Side chains at the interface of a minibinder and a DUF433 protein

The target was a DUF433 domain-containing protein from the Terrabacteria group. Its binding site ran from a region of strands, loops and helices bearing several acidic residues, past an exposed tryptophan, to a helix where aliphatic side chains lay among arginines and lysines.

Target sequence: MQVEDHFNFLRPDDIRLQGSRIGIETILYEYLFRARTPEEIANYTSLTLEQVYATILYYLHNKEAVGQYITEGLEWGEKMREEQRRNPSTVHKKIRKLRAERDARRKADANPVSL

Starting minibinder, 94 residues: MSLKGKSKKELLKELIKALKEIAGGEVPKPFIEDLEEMVKDEPEKVIELIDDIKEEIEKYIKILKKAPSTALPRISREDKKEAIEYLKAIKEAL

All structures and binding effects described here were predicted by computation, and none was measured in a laboratory. Each design was made from, and compared with, the best one so far, called the parent. Substitutions always refer to the binder.

Under K45Q+R77Y, the predicted affinity hardly moved. In helix 3, glutamine 45 rested against target L98 as lysine had. In helix 4, R77 had formed salt bridges with target D14 and E25 and hydrogen bonds with D13 and Y69, whereas tyrosine only grazed D14 and R16. Relief of the repulsion between R77 and target R16 may have offset these losses. The parent was kept.

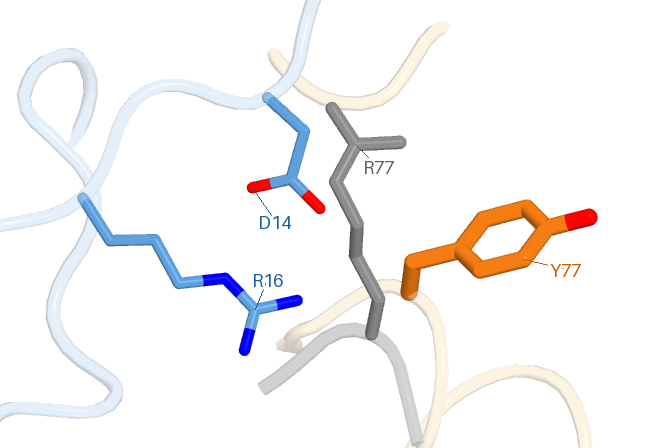
R77Y near target D14 and R16, with the old binder laid onto the new pose; the old side chain is gray, the new one orange and the target residues blue. Only one of the repeated predictions is pictured each time, with dashes for its possible hydrogen bonds; the description keeps to bonds found in a majority of the models.

Variant E56P+I63L behaved in the prediction as a severely compromised binder. In helix 3 of the parent, E56 hydrogen-bonded to target S89 and touched V91, while I63 lay against target W76. The variant could not be placed reliably on the target and was dropped. Proline lacks the amide hydrogen that a helix needs, making it the likelier cause, although the substitutions were not separated.

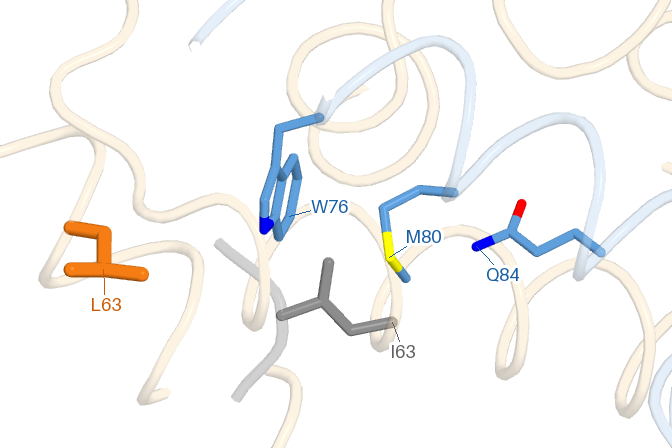
I63L near target W76, M80 and Q84, with the variant laid onto the parent's pose.

The T70N variant was predicted to be better able to bind the target. Threonine in this loop had contacted target E25, Y69, I70 and G73. Asparagine kept a hydrogen bond to the Y69 backbone and lay against target D13, with which it shared a main-chain hydrogen bond. Binder S69 also engaged target D13 and D14, although binder R77 lost some contacts. The new anchoring of the loop apparently outweighed that loss, and this design became the parent.

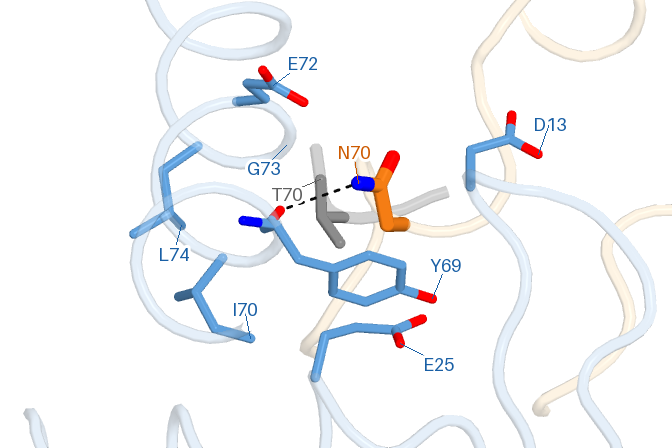
T70N among target D13, E25, Y69, I70, E72, G73 and L74.

What P30Q+P68F did was reduce predicted binding. Glutamine 30 in helix 2 made fuller contact with target H92, while phenylalanine 68 lay against target E25 and G73, away from proline's partners D13 and W76. Binder S69 and N70 both lost their backbone hydrogen bonds to D13, suggesting that the rigid proline had helped hold the loop in place. Neither substitution was retained.

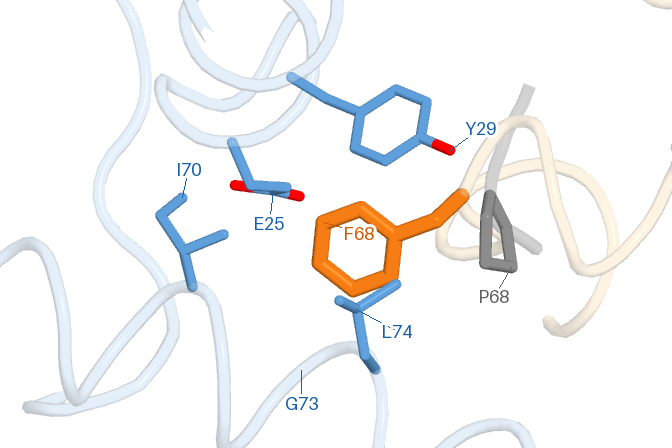
P68F near target E25, Y29, I70, G73 and L74, with the old binder laid onto the new pose.

Under E26I+E78D, the computed affinity moved upward. E26 in helix 1 had only brushed target G77. Isoleucine settled against target W76 and its backbone hydrogen-bonded to Q84, while binder G25 and K59 gained bonds to target R81 and Q84, respectively. The shorter aspartate at 78 in helix 4 largely withdrew from target R21. Covering the tryptophan with a nonpolar side chain was a plausible source of the gain, though it was not tested alone. Both substitutions were carried forward.

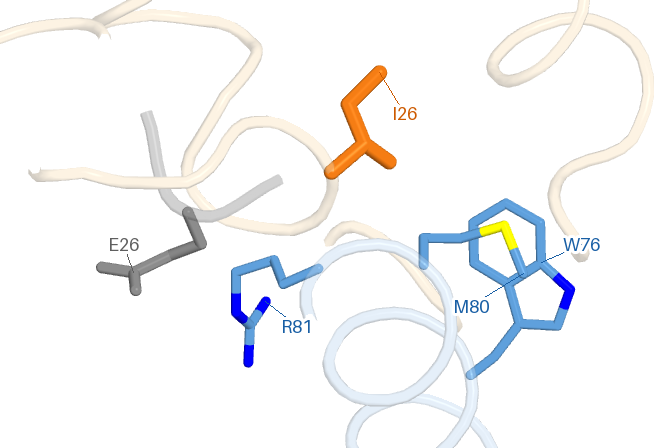
E26I near target W76, M80 and R81, with the old binder laid onto the new pose.

Variant M38I+R74G+D78E was modelled as a greatly improved binder. Isoleucine 38 in helix 2 met the same target residues as methionine: L98, R99 and R102. Glycine at loop position 74 removed a positive charge from beside target R34 and formed a backbone hydrogen bond with it. The restored E78 made no lasting contact. Exchanging repulsion for a hydrogen bond offered the clearest explanation, but the three effects could not be disentangled. This design became the parent.

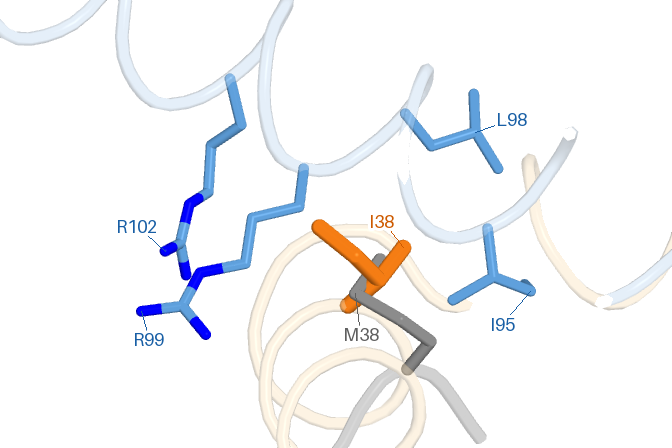
M38I beside target I95, L98, R99 and R102.

The D34V+L35M variant was expected to bind about as well as the parent. In helix 2, valine gave up the salt bridge from D34 to target R99 but touched both R99 and I95, while methionine lost most of leucine's contact with I95. The gains and losses may have cancelled, and the parent stayed.

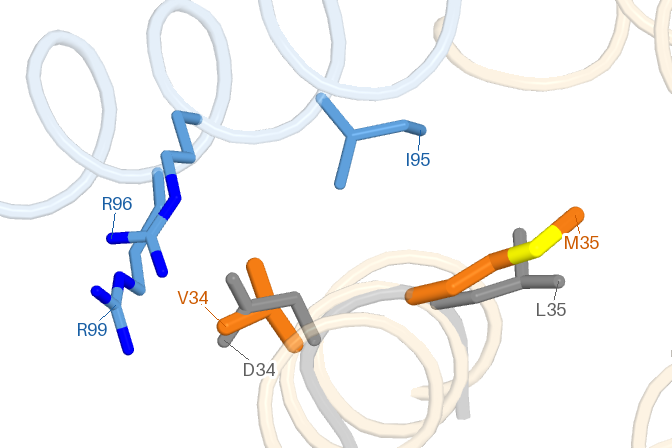
D34V+L35M beside target I95, R96 and R99.

The effect of S69D was to reduce predicted binding sharply. Serine in this loop had hydrogen-bonded to target D14. Aspartate kept the backbone bond to target D13 and gained a salt bridge with R11, but it lost the D14 bond and put a negative charge beside both target aspartates. Repulsion probably contributed to the decline, and the substitution was discarded.

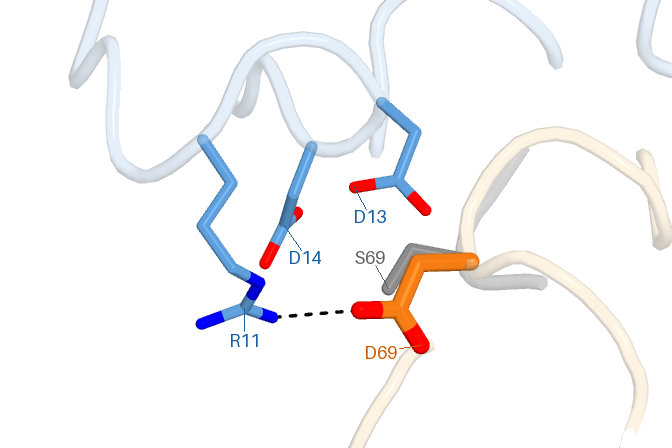
S69D beside target R11, D13 and D14.

Under the reversion N70T, the modelled affinity fell steeply. Threonine still bonded to the backbone of target Y69, but it touched E25 and let go of D13. Farther away, binder P28 lost contact with target R81, R85 and H92. Asparagine had now been favored over threonine in two backgrounds, and it was retained.

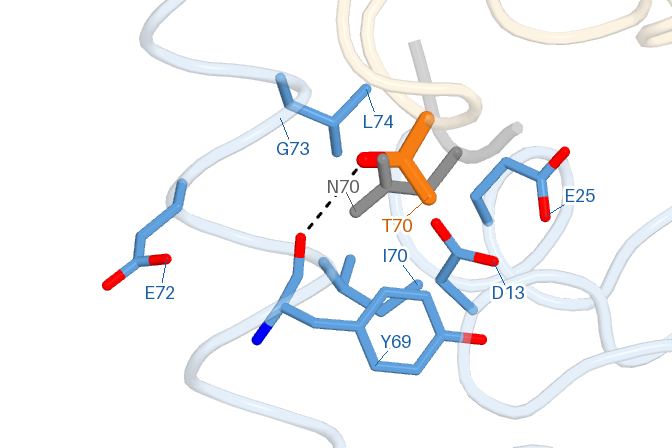
N70T among target D13, E25, Y69, I70, E72, G73 and L74.

Variant F31Q+N70K behaved computationally as a much poorer binder. F31 in helix 2 had covered target V91, H92 and I95; glutamine kept only H92 and added a hydrogen bond to the Q84 backbone. Lysine 70 preserved the main-chain bond to target D13 and paired with E72, but lost the bond to the Y69 backbone. Either the reduced nonpolar contact or the altered loop could have been responsible. The pair was set aside.

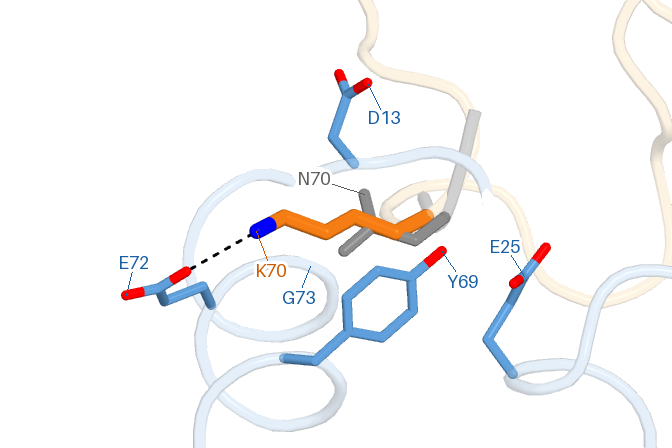
N70K near target D13, E25, Y69, E72 and G73.

The A71Q+P73S variant was predicted to be far less able to bind. Glutamine 71 touched target W76 as alanine had, but serine 73 left the patch of target E25, Y29, G73 and L74 that proline had occupied. Binder L72 moved onto that patch and lost its main-chain bond to target G73. The loop appeared to have rearranged, perhaps for want of the proline ring, and the parent was kept.

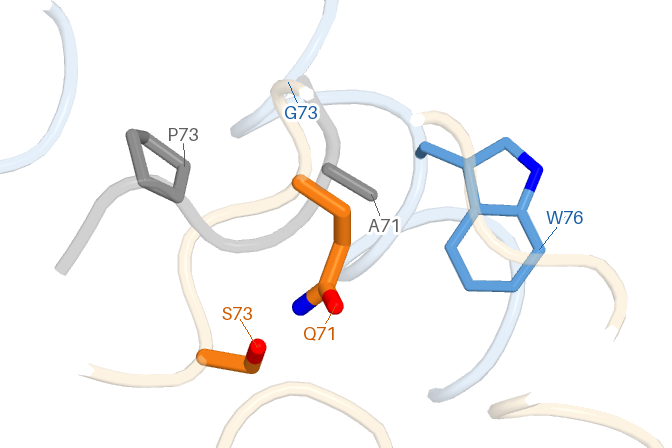
A71Q+P73S near target G73 and W76, with the old binder laid onto the new pose.

What E56D+P73F+G74R did was lower the expected affinity. Aspartate 56 still reached target S89 and V91, but no longer bonded to H92. Phenylalanine 73 kept most of proline's partners, while arginine 74 exchanged the backbone bond to target R34 for one to T26. Binder I26 also came away from target W76 and M80. The cost could not be assigned to one substitution, and none was adopted.

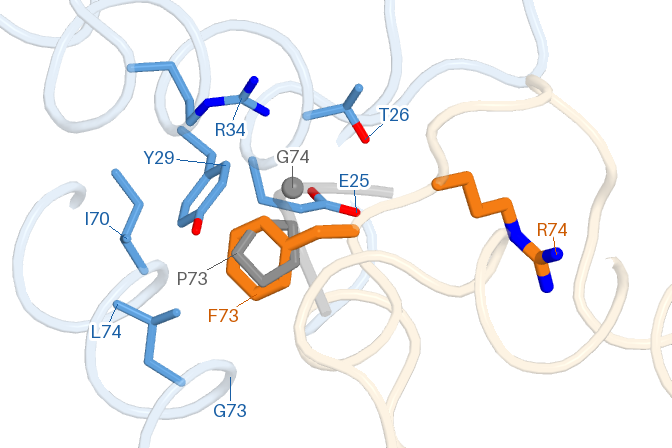
P73F+G74R among target E25, T26, Y29, R34, I70, G73 and L74.

Under I26V+V27L, the predicted affinity dropped a long way. Valine 26, one carbon smaller than isoleucine, kept its contacts with target W76 and Q84 but lost M80. Loop residue 27 scarcely met the target in either form, yet neighboring P28 parted from target R81, R85 and H92. These two conservative substitutions may have shifted the whole segment, and they were not kept.

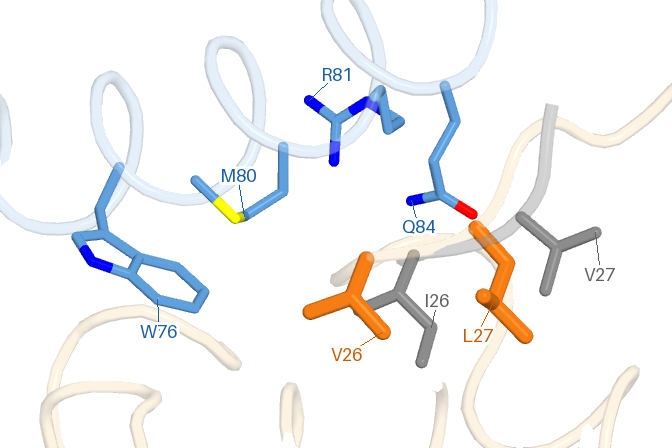
I26V+V27L beside target W76, M80, R81 and Q84.

Variant V27M+S69L was modelled as a badly compromised binder. Methionine 27 remained at the margin of target R81 and Q84. Leucine 69 stayed against target D13 and D14 but had no hydroxyl to bond with D14. Binder I26 lost target M80, and binder P28 lost R81 and R85. Together with S69D, this suggested that position 69 needed a small hydrogen-bond donor, although V27M may have shared the blame. The parent was unchanged.

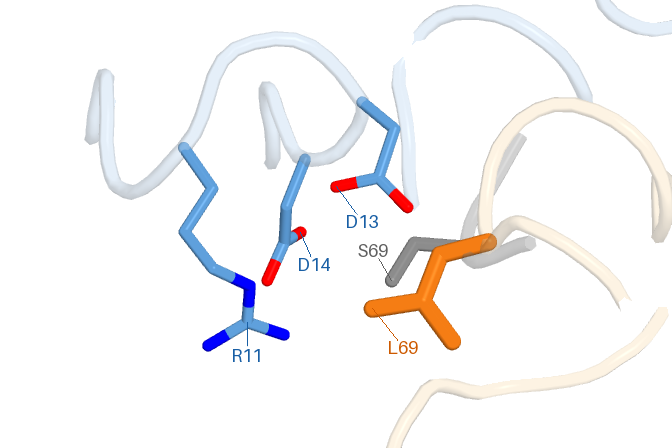
S69L beside target R11, D13 and D14.

The D34F+E42I+I53K variant was expected to be much less able to bind. It removed the acids that had paired with target R99 and R105, from helix 2 and the following loop, and put a charge at a helix 3 position that had only skimmed target V91. No dependable complex was obtained, so new contacts could not explain the result. The design was dropped.

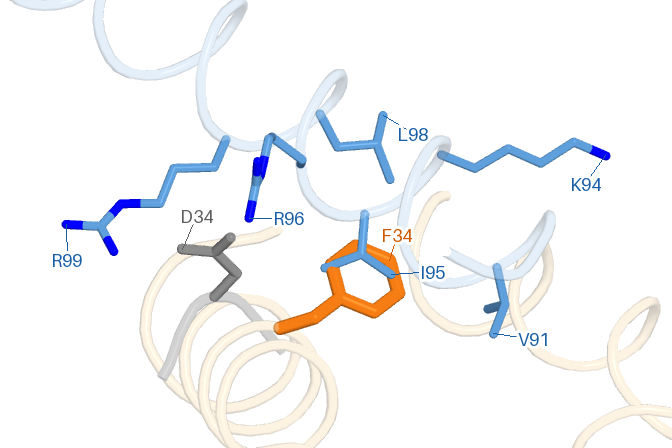
D34F near target V91, K94, I95, R96, L98 and R99, with the variant laid onto the parent's pose.

On its own, P73F greatly reduced computed binding. Phenylalanine found no stable contact in place of proline's with target E25, Y29, G73 and L74. Binder L72 also lost target W76, and binder G74 lost its bond to target R34. The same phenylalanine had stayed on the patch, with a smaller penalty, alongside E56D+G74R, so its fit probably depended on the surrounding sequence. Proline was retained.

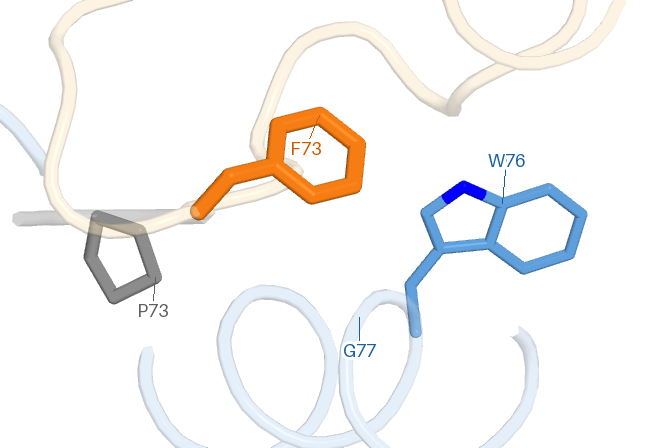
P73F near target W76 and G77, with the old binder laid onto the new pose.

Under P28E, the predicted affinity stayed about level. Proline in this loop had rested against target R81, Q84, R85 and H92. Glutamate lost H92 but still touched both arginines, adding a salt bridge to R85 and a backbone hydrogen bond to Q84. Polar interactions seemed to make up for the lost packing, and the parent stood.

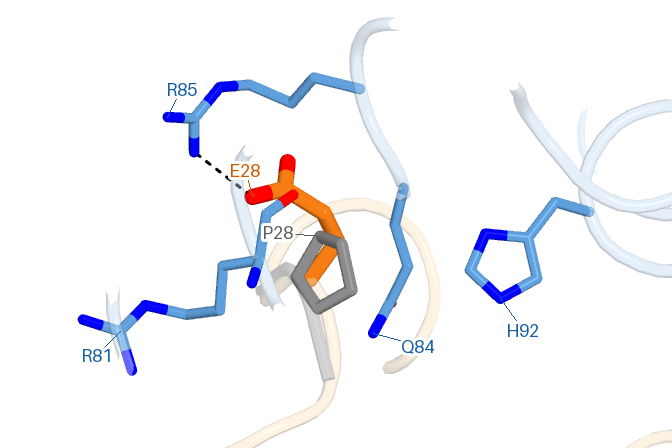
P28E beside target R81, Q84, R85 and H92.

The best design overall was the one produced by M38I+R74G+D78E. It differed from the start by E26I+M38I+T70N+R74G and was predicted to bind far better, through a confidently modelled interface.

Final sequence: MSLKGKSKKELLKELIKALKEIAGGIVPKPFIEDLEEIVKDEPEKVIELIDDIKEEIEKYIKILKKAPSNALPGISREDKKEAIEYLKAIKEAL

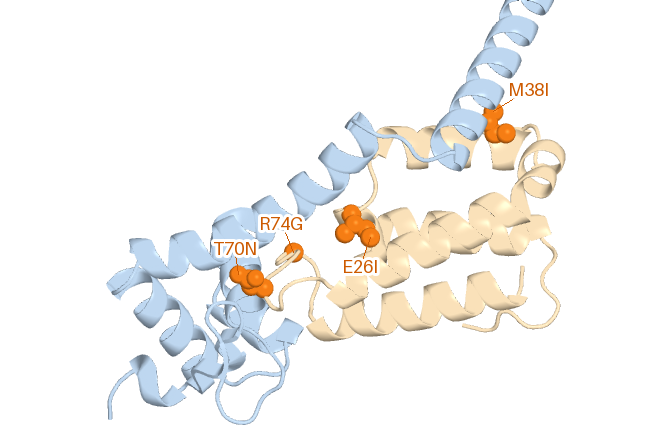
The whole final complex, with the target in pale blue, the binder in pale orange and the side chains that differ from the start as orange spheres.

Against the acidic end of this site, the predictions favored a precisely shaped loop with small, uncharged side chains. Binder S69 and N70 supplied hydrogen bonds to target D13, D14 and Y69, P68 and P73 provided compact rings for packing, and G74 offered its backbone to target R34. Elsewhere, the favored design placed nonpolar side chains on nonpolar surfaces: I26 and I63 on target W76 and M80, and F31, I38 and L49 along target V91, I95 and L98. Binder E56 bonded to target S89 and H92, and acids at 34, 37, 41, 42 and 52 faced the basic residues of the same target helix.

The predictions tolerated the substitutions tried at binder positions 28, 35, 45 and 77, as well as valine at 34. They argued directly against aspartate at 69, threonine at 70 and phenylalanine at 73. With less certainty, because the substitutions came in groups, they also disfavored proline within helix 3, bulky residues at 68 or 69, a smaller residue at 26, a polar one at 31 or 73, arginine at 74, and the joint removal of acids facing the target's arginines.